Client: The target is an AraC family transcriptional regulator from an unclassified Chryseobacterium, possibly just one domain: MKNKEQLSRNEEITQKFLLLVDRYIADLLEKKIEKQLSTSDFANSLHLAPRHLSNTLKLTLNISPCEVIEKRIIDEVKTLLIQTDSSIADISHQFAYRDTTNFIKFFKGIVGVTPLQFRKREMNVGNQD

The starting minibinder has 75 residues: SEVAAVLLEFYRASQELAKIPRKIDAASYEQLLRIAEVFERLEPALERAGGSPVLQRRFSRNLRYIRRRIRKYEQ

Where does it sit?

Consultant: Binder helix 1 lies across the target's Leu18, Leu19 and Leu61, while helix 3 meets its Asp22, Arg72, Asp75 and Thr79. All structures and binding effects here are a model's predictions, presumably reasonable but unmeasured. Each round mutates the parent, the best binder so far.

Client: Tyr65, on binder helix 3, has no steady target contact. Is binding diminished in the Tyr65Leu variant?

Consultant: No, predicted binding is about the same, so the parent stays. Leucine makes no steady contact either, though binder Arg58 loses its salt bridge to target Asp75.

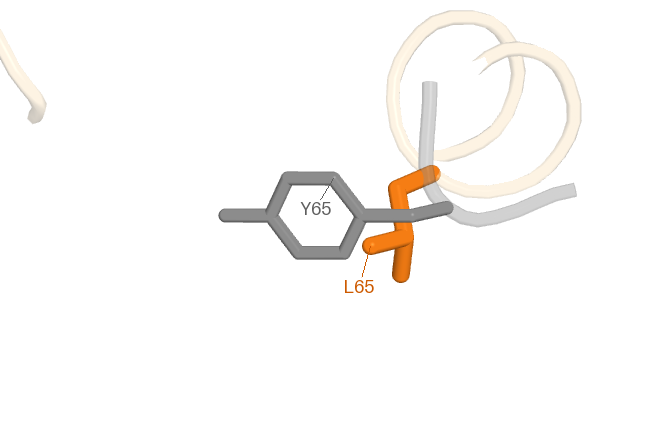
Tyr65Leu, with the old side chain gray and the new orange; target residues, otherwise blue, are too distant to appear. These views use one predicted model apiece and draw its polar contacts as dashes; some don't hold up in repeat predictions, and the text doesn't count them.

Client: Leu7, on helix 1, packs against target Leu18 and Leu19. If we make Leu7Met, do we lose affinity?

Consultant: Yes, predicted affinity falls, and the binder has no reliable placement. Flexible methionine probably fits this hydrophobic patch less well than branched leucine.

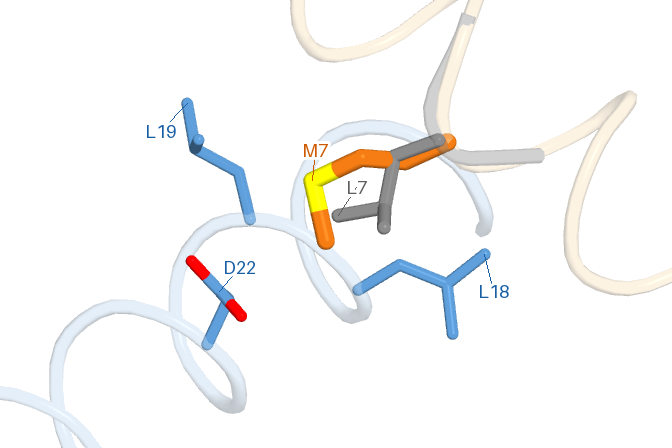
Leu7Met beside target Leu18, Leu19 and Asp22.

Client: Arg12, on helix 1, salt-bridges to target Glu11 and hydrogen-bonds to the target's Thr60 backbone. Statement: Arg12Val would impair recognition. True?

Consultant: True, modelled recognition suffers, and the pose becomes uncertain. Short, nonpolar valine can supply neither interaction, which likely explains it.

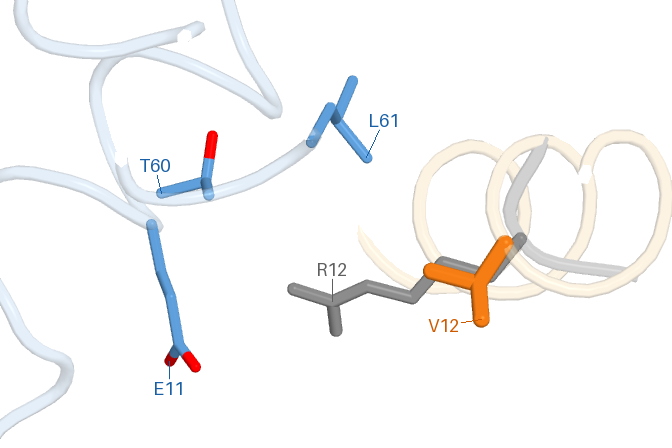
Arg12Val beside target Glu11, Thr60 and Leu61.

Client: On helix 1, Leu7 and Tyr11 both touch target Leu18, and Gln15 hydrogen-bonds to the target's Leu61 backbone. What do Leu7Glu, Tyr11Phe and Gln15Asn together do to affinity?

Consultant: They lower it sharply in the prediction, leaving no dependable pose. Charge against leucines or a shortened hydrogen-bonding side chain could be responsible, but this round cannot separate the three.

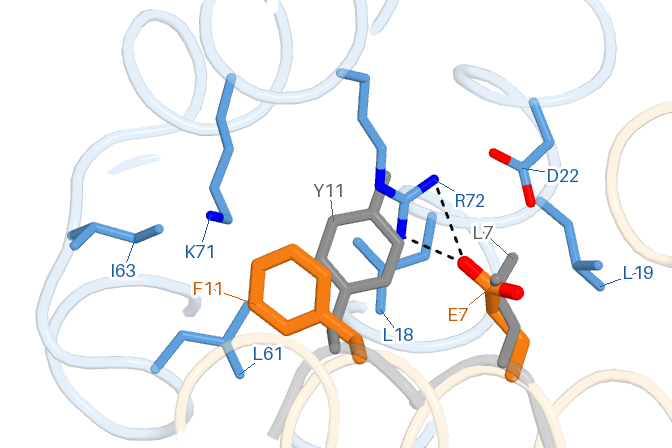
Tyr11Phe and Leu7Glu near target Leu18, Leu19, Leu61 and Arg72.

Client: Ala4, on helix 1, rests against target Gln15 and Leu19. Is binding diminished in the Ala4Leu variant?

Consultant: Yes, predicted binding is greatly diminished, with no convincing placement. There is probably too little room for leucine.

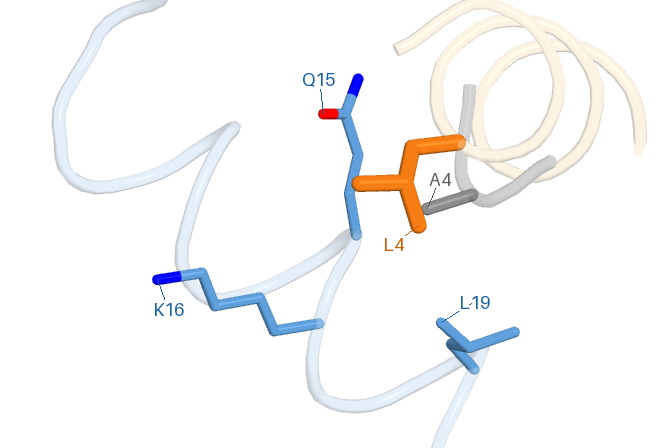
Ala4Leu beside target Gln15, Lys16 and Leu19.

Client: Arg58, on helix 3, bridges to target Asp75 but lies against the target's similarly charged Arg72. If we make Arg58Ser, do we lose affinity?

Consultant: No, computed affinity is kept, and the parent stands. Serine hydrogen-bonds to Asp75, and binder Arg57 gains a bridge to target Glu76, while helix 1 loses some contacts. Gains and losses may cancel.

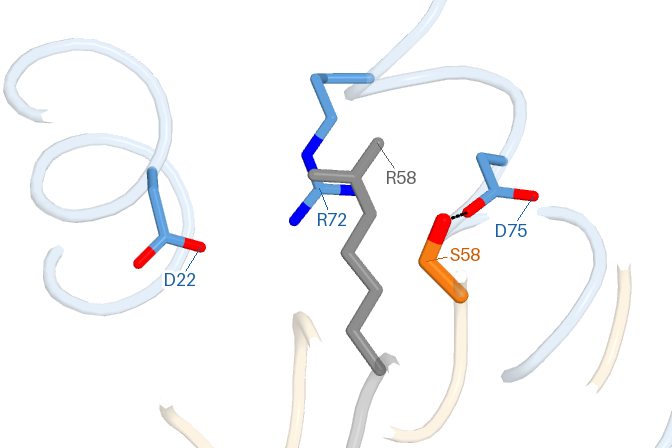
Arg58Ser beside target Asp22, Arg72 and Asp75.

Client: Back to Leu7, against target Leu18 and Leu19. Statement: Leu7Glu alone would impair recognition. True?

Consultant: True, predicted recognition is severely impaired, and the model cannot place the binder confidently. Burying a carboxylate against leucines is probably costly, and this mutation could by itself account for the earlier triple's result.

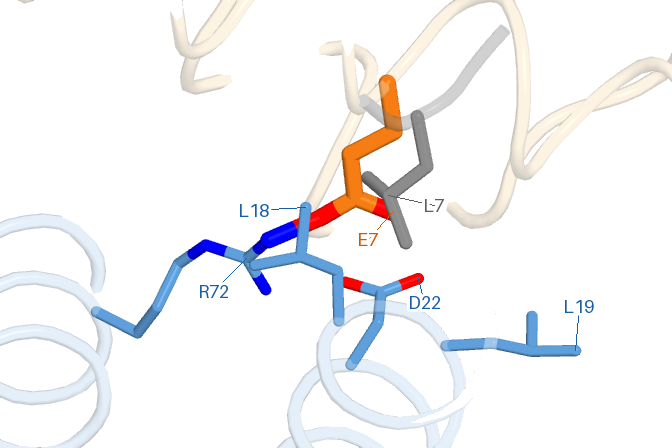
Leu7Glu beside target Leu18, Leu19, Asp22 and Arg72.

Client: What does Leu7Lys, at that same leucine contact, do to affinity?

Consultant: It lowers expected affinity steeply, again without a trustworthy pose. The patch seems to reject either charge.

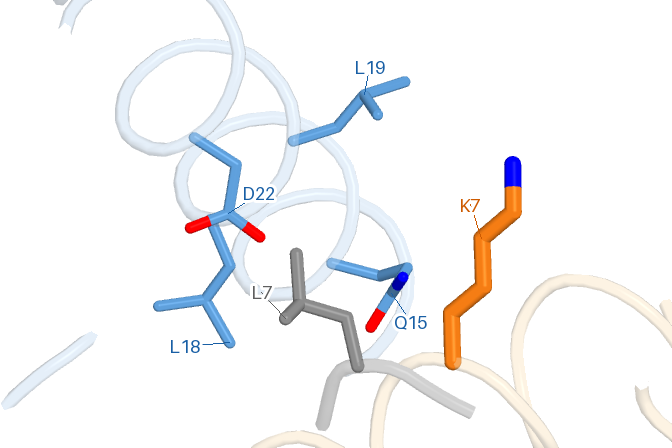
Leu7Lys beside target Gln15, Leu18, Leu19 and Asp22.

Client: Binder Gln15 hydrogen-bonds to the backbone of target Leu61. Is binding diminished in the Gln15Asp variant?

Consultant: Yes, heavily in the model, and the placement is unresolved. Aspartate is shorter and lacks an amide to donate a hydrogen bond, so that link probably breaks.

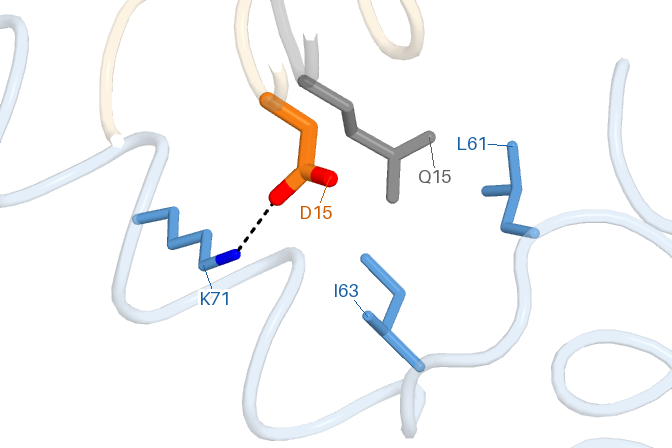
Gln15Asp beside target Leu61, Ile63 and Lys71.

Client: Val3, on helix 1, touches target Leu19. On helix 3, Arg58 meets target Arg72 and Asp75, while Lys72 has no steady partner. If we make Val3Phe, Arg58Glu and Lys72Glu, do we lose affinity?

Consultant: Yes, predicted affinity plunges, and no clear pose emerges. Added bulk or the charge reversals might be responsible; no single mutation can be blamed.

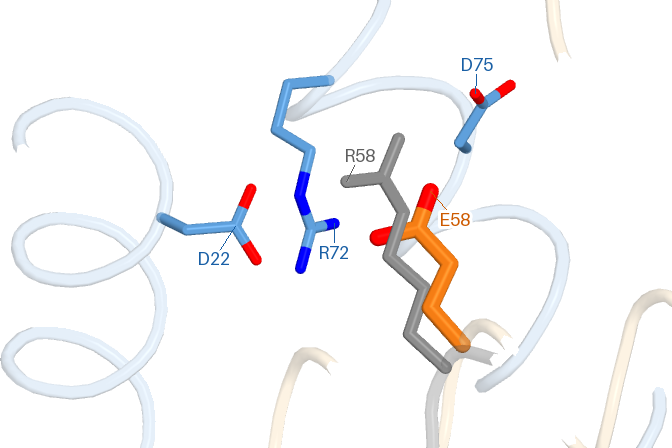
Arg58Glu, laid onto the parent's pose, beside target Asp22, Arg72 and Asp75.

Client: Ala4 sits against target Gln15 and Leu19. Statement: Ala4Gly would impair recognition. True?

Consultant: Not true; predicted recognition improves greatly, and this becomes the parent. Glycine only grazes those residues. Although it usually destabilizes helices, losing the methyl group may let helix 1 settle better against the target.

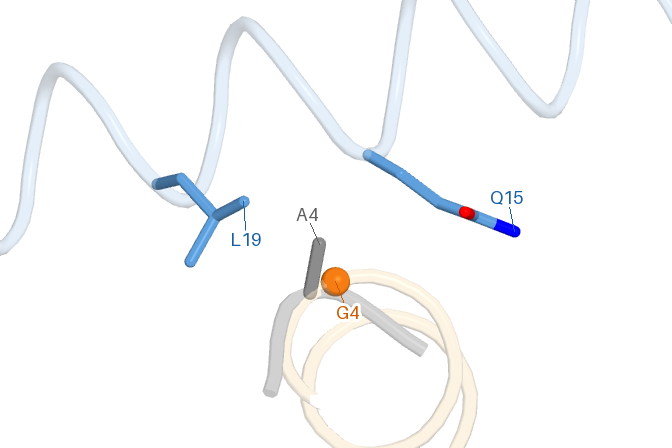
Ala4Gly beside target Gln15 and Leu19.

Client: In this parent, Arg58 bridges to target Asp22 and still lies against target Arg72. What does Arg58Asp do to affinity?

Consultant: It lowers it substantially in the prediction. Aspartate bridges to Arg72 but approaches the target's negative Glu76, and binder Arg61 loses its contacts with target Glu76 and Thr79. Those costs may outweigh the new bridge in this setting.

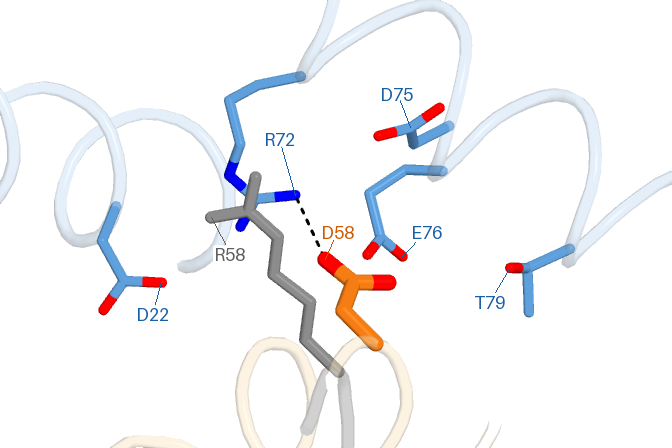
Arg58Asp beside target Asp22, Arg72, Asp75, Glu76 and Thr79.

Client: Gly4 just brushes target Gln15 and Leu19. Is binding diminished in the Gly4Lys variant?

Consultant: Yes, modelled binding is much diminished. Lysine packs against target Gln15, Lys16 and Leu19, but binder Val3 loses Leu19. The long side chain probably props the helix away.

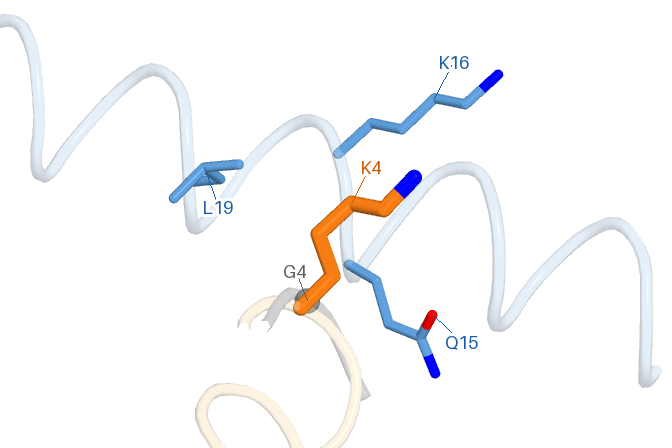
Gly4Lys beside target Gln15, Lys16 and Leu19.

Client: Gly4 has that light contact, while Val6 on helix 1 and Glu47 on helix 2 have no steady partners. If we make Gly4Ala, Val6Ala and Glu47Arg, do we lose affinity?

Consultant: Yes, computed affinity falls. Ala4 presses on target Gln15 and Leu19 again, and binder Val3 loses Leu19. The other two remain without steady contacts, so the restored methyl is the likeliest cause, though it is not isolated here.

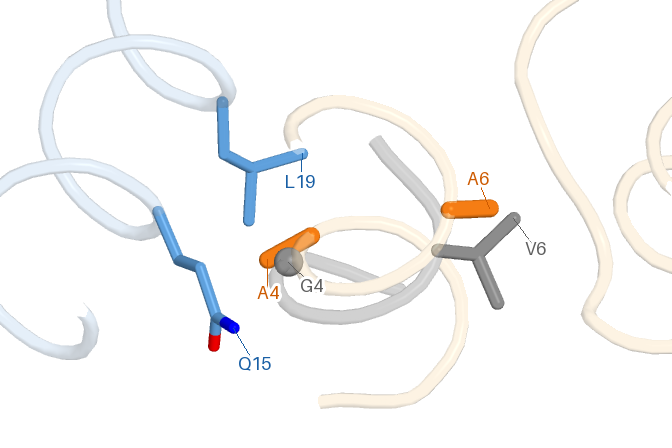
Gly4Ala and Val6Ala, with target Gln15 and Leu19.

Client: Arg58 still bridges to target Asp22 beside target Arg72. Statement: Arg58His would impair recognition. True?

Consultant: Not true; recognition is predicted to improve, making this the new parent. Histidine packs against target Arg72 and Asp75, and binder Gln15 gains contact with target Ile63. A mostly neutral ring plausibly eases repulsion while keeping the packing.

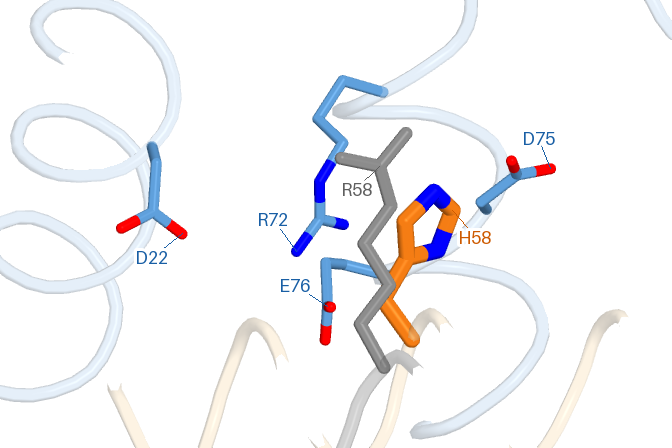
Arg58His beside target Asp22, Arg72, Asp75 and Glu76.

Client: Tyr11 now touches target Leu18, Leu61 and Val68. Ala18, also on helix 1, has no steady partner, and His58 rests on target Arg72 and Asp75. What do Tyr11Phe, Ala18Glu and His58Asp do to affinity?

Consultant: They raise predicted affinity, and all three carry forward. Phe11 keeps tyrosine's contacts and adds target Ile63, Lys71 and Arg72, perhaps nestling better without the hydroxyl. Binder Glu18 bridges to Lys71. Asp58 bridges to Arg72 and hydrogen-bonds to target Thr79, despite the negative Asp75 and Glu76 nearby. None earns individual credit: aspartate alone fared badly earlier, so its companions may support it or offset its cost.

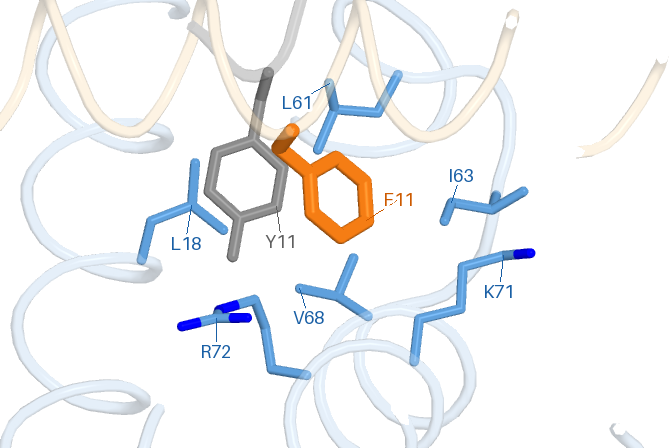
Tyr11Phe among target Leu18, Leu61, Ile63, Val68, Lys71 and Arg72.

Client: Leu7 now packs against target Leu18, Leu19 and Asp22. Is binding diminished in the Leu7Gln variant?

Consultant: Yes, predicted binding is diminished, so the parent stays. Glutamine still touches both leucines and hydrogen-bonds to Asp22 and the Leu18 backbone, while binder Ser52 loses its bond to Asp22. The new bonds apparently cannot repay burying a polar group.

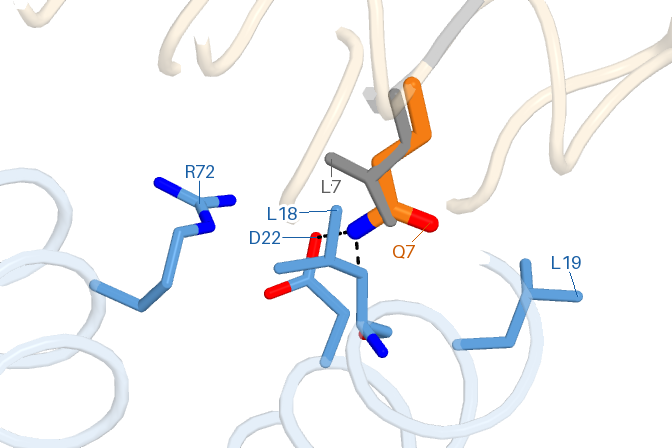
Leu7Gln beside target Leu18, Leu19, Asp22 and Arg72.

Client: Which design comes out best overall?

Consultant: The one carrying Ala4Gly, Tyr11Phe, Ala18Glu and Arg58Asp, with a confidently modelled interface and far better predicted binding than the start: SEVGAVLLEFFRASQELEKIPRKIDAASYEQLLRIAEVFERLEPALERAGGSPVLQRDFSRNLRYIRRRIRKYEQ

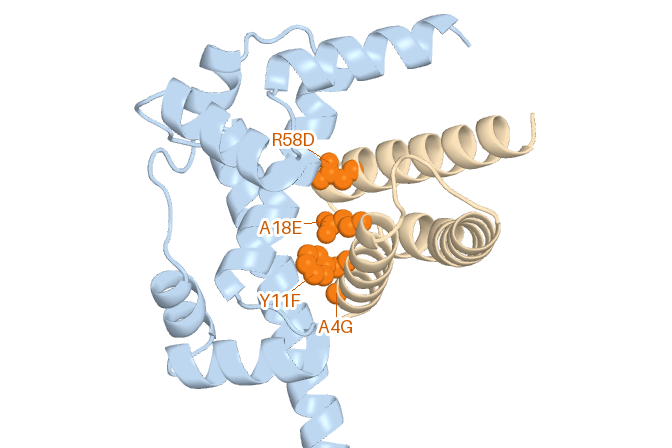
The final complex, target pale blue and binder pale orange, with side chains that differ from the start as orange spheres.

Client: So what does this target want from a binder?

Consultant: The predictions favor a close-fitting helix 1: glycine at position 4, leucine at 7 against target Leu18 and Leu19, and an aromatic ring at 11 by target Leu61 and Val68. They favor keeping binder Arg12 and Gln15, whose long polar side chains reach target Glu11 and the backbone at Thr60 and Leu61.

In the best model, binder Glu18 pairs with target Lys71, and helix 3 arginines 57, 61, 68 and 71 pair with target Glu76, Asp75, Glu122 and Asp129, though none of these pairs is tested alone. Position 58 faces mixed charges and depends on context: histidine helps alone, but aspartate appears in an improved design only alongside Phe11 and Glu18.

The predictions argue against bulk at 4, methionine or polar and charged side chains at 7, valine at 12 and aspartate at 15.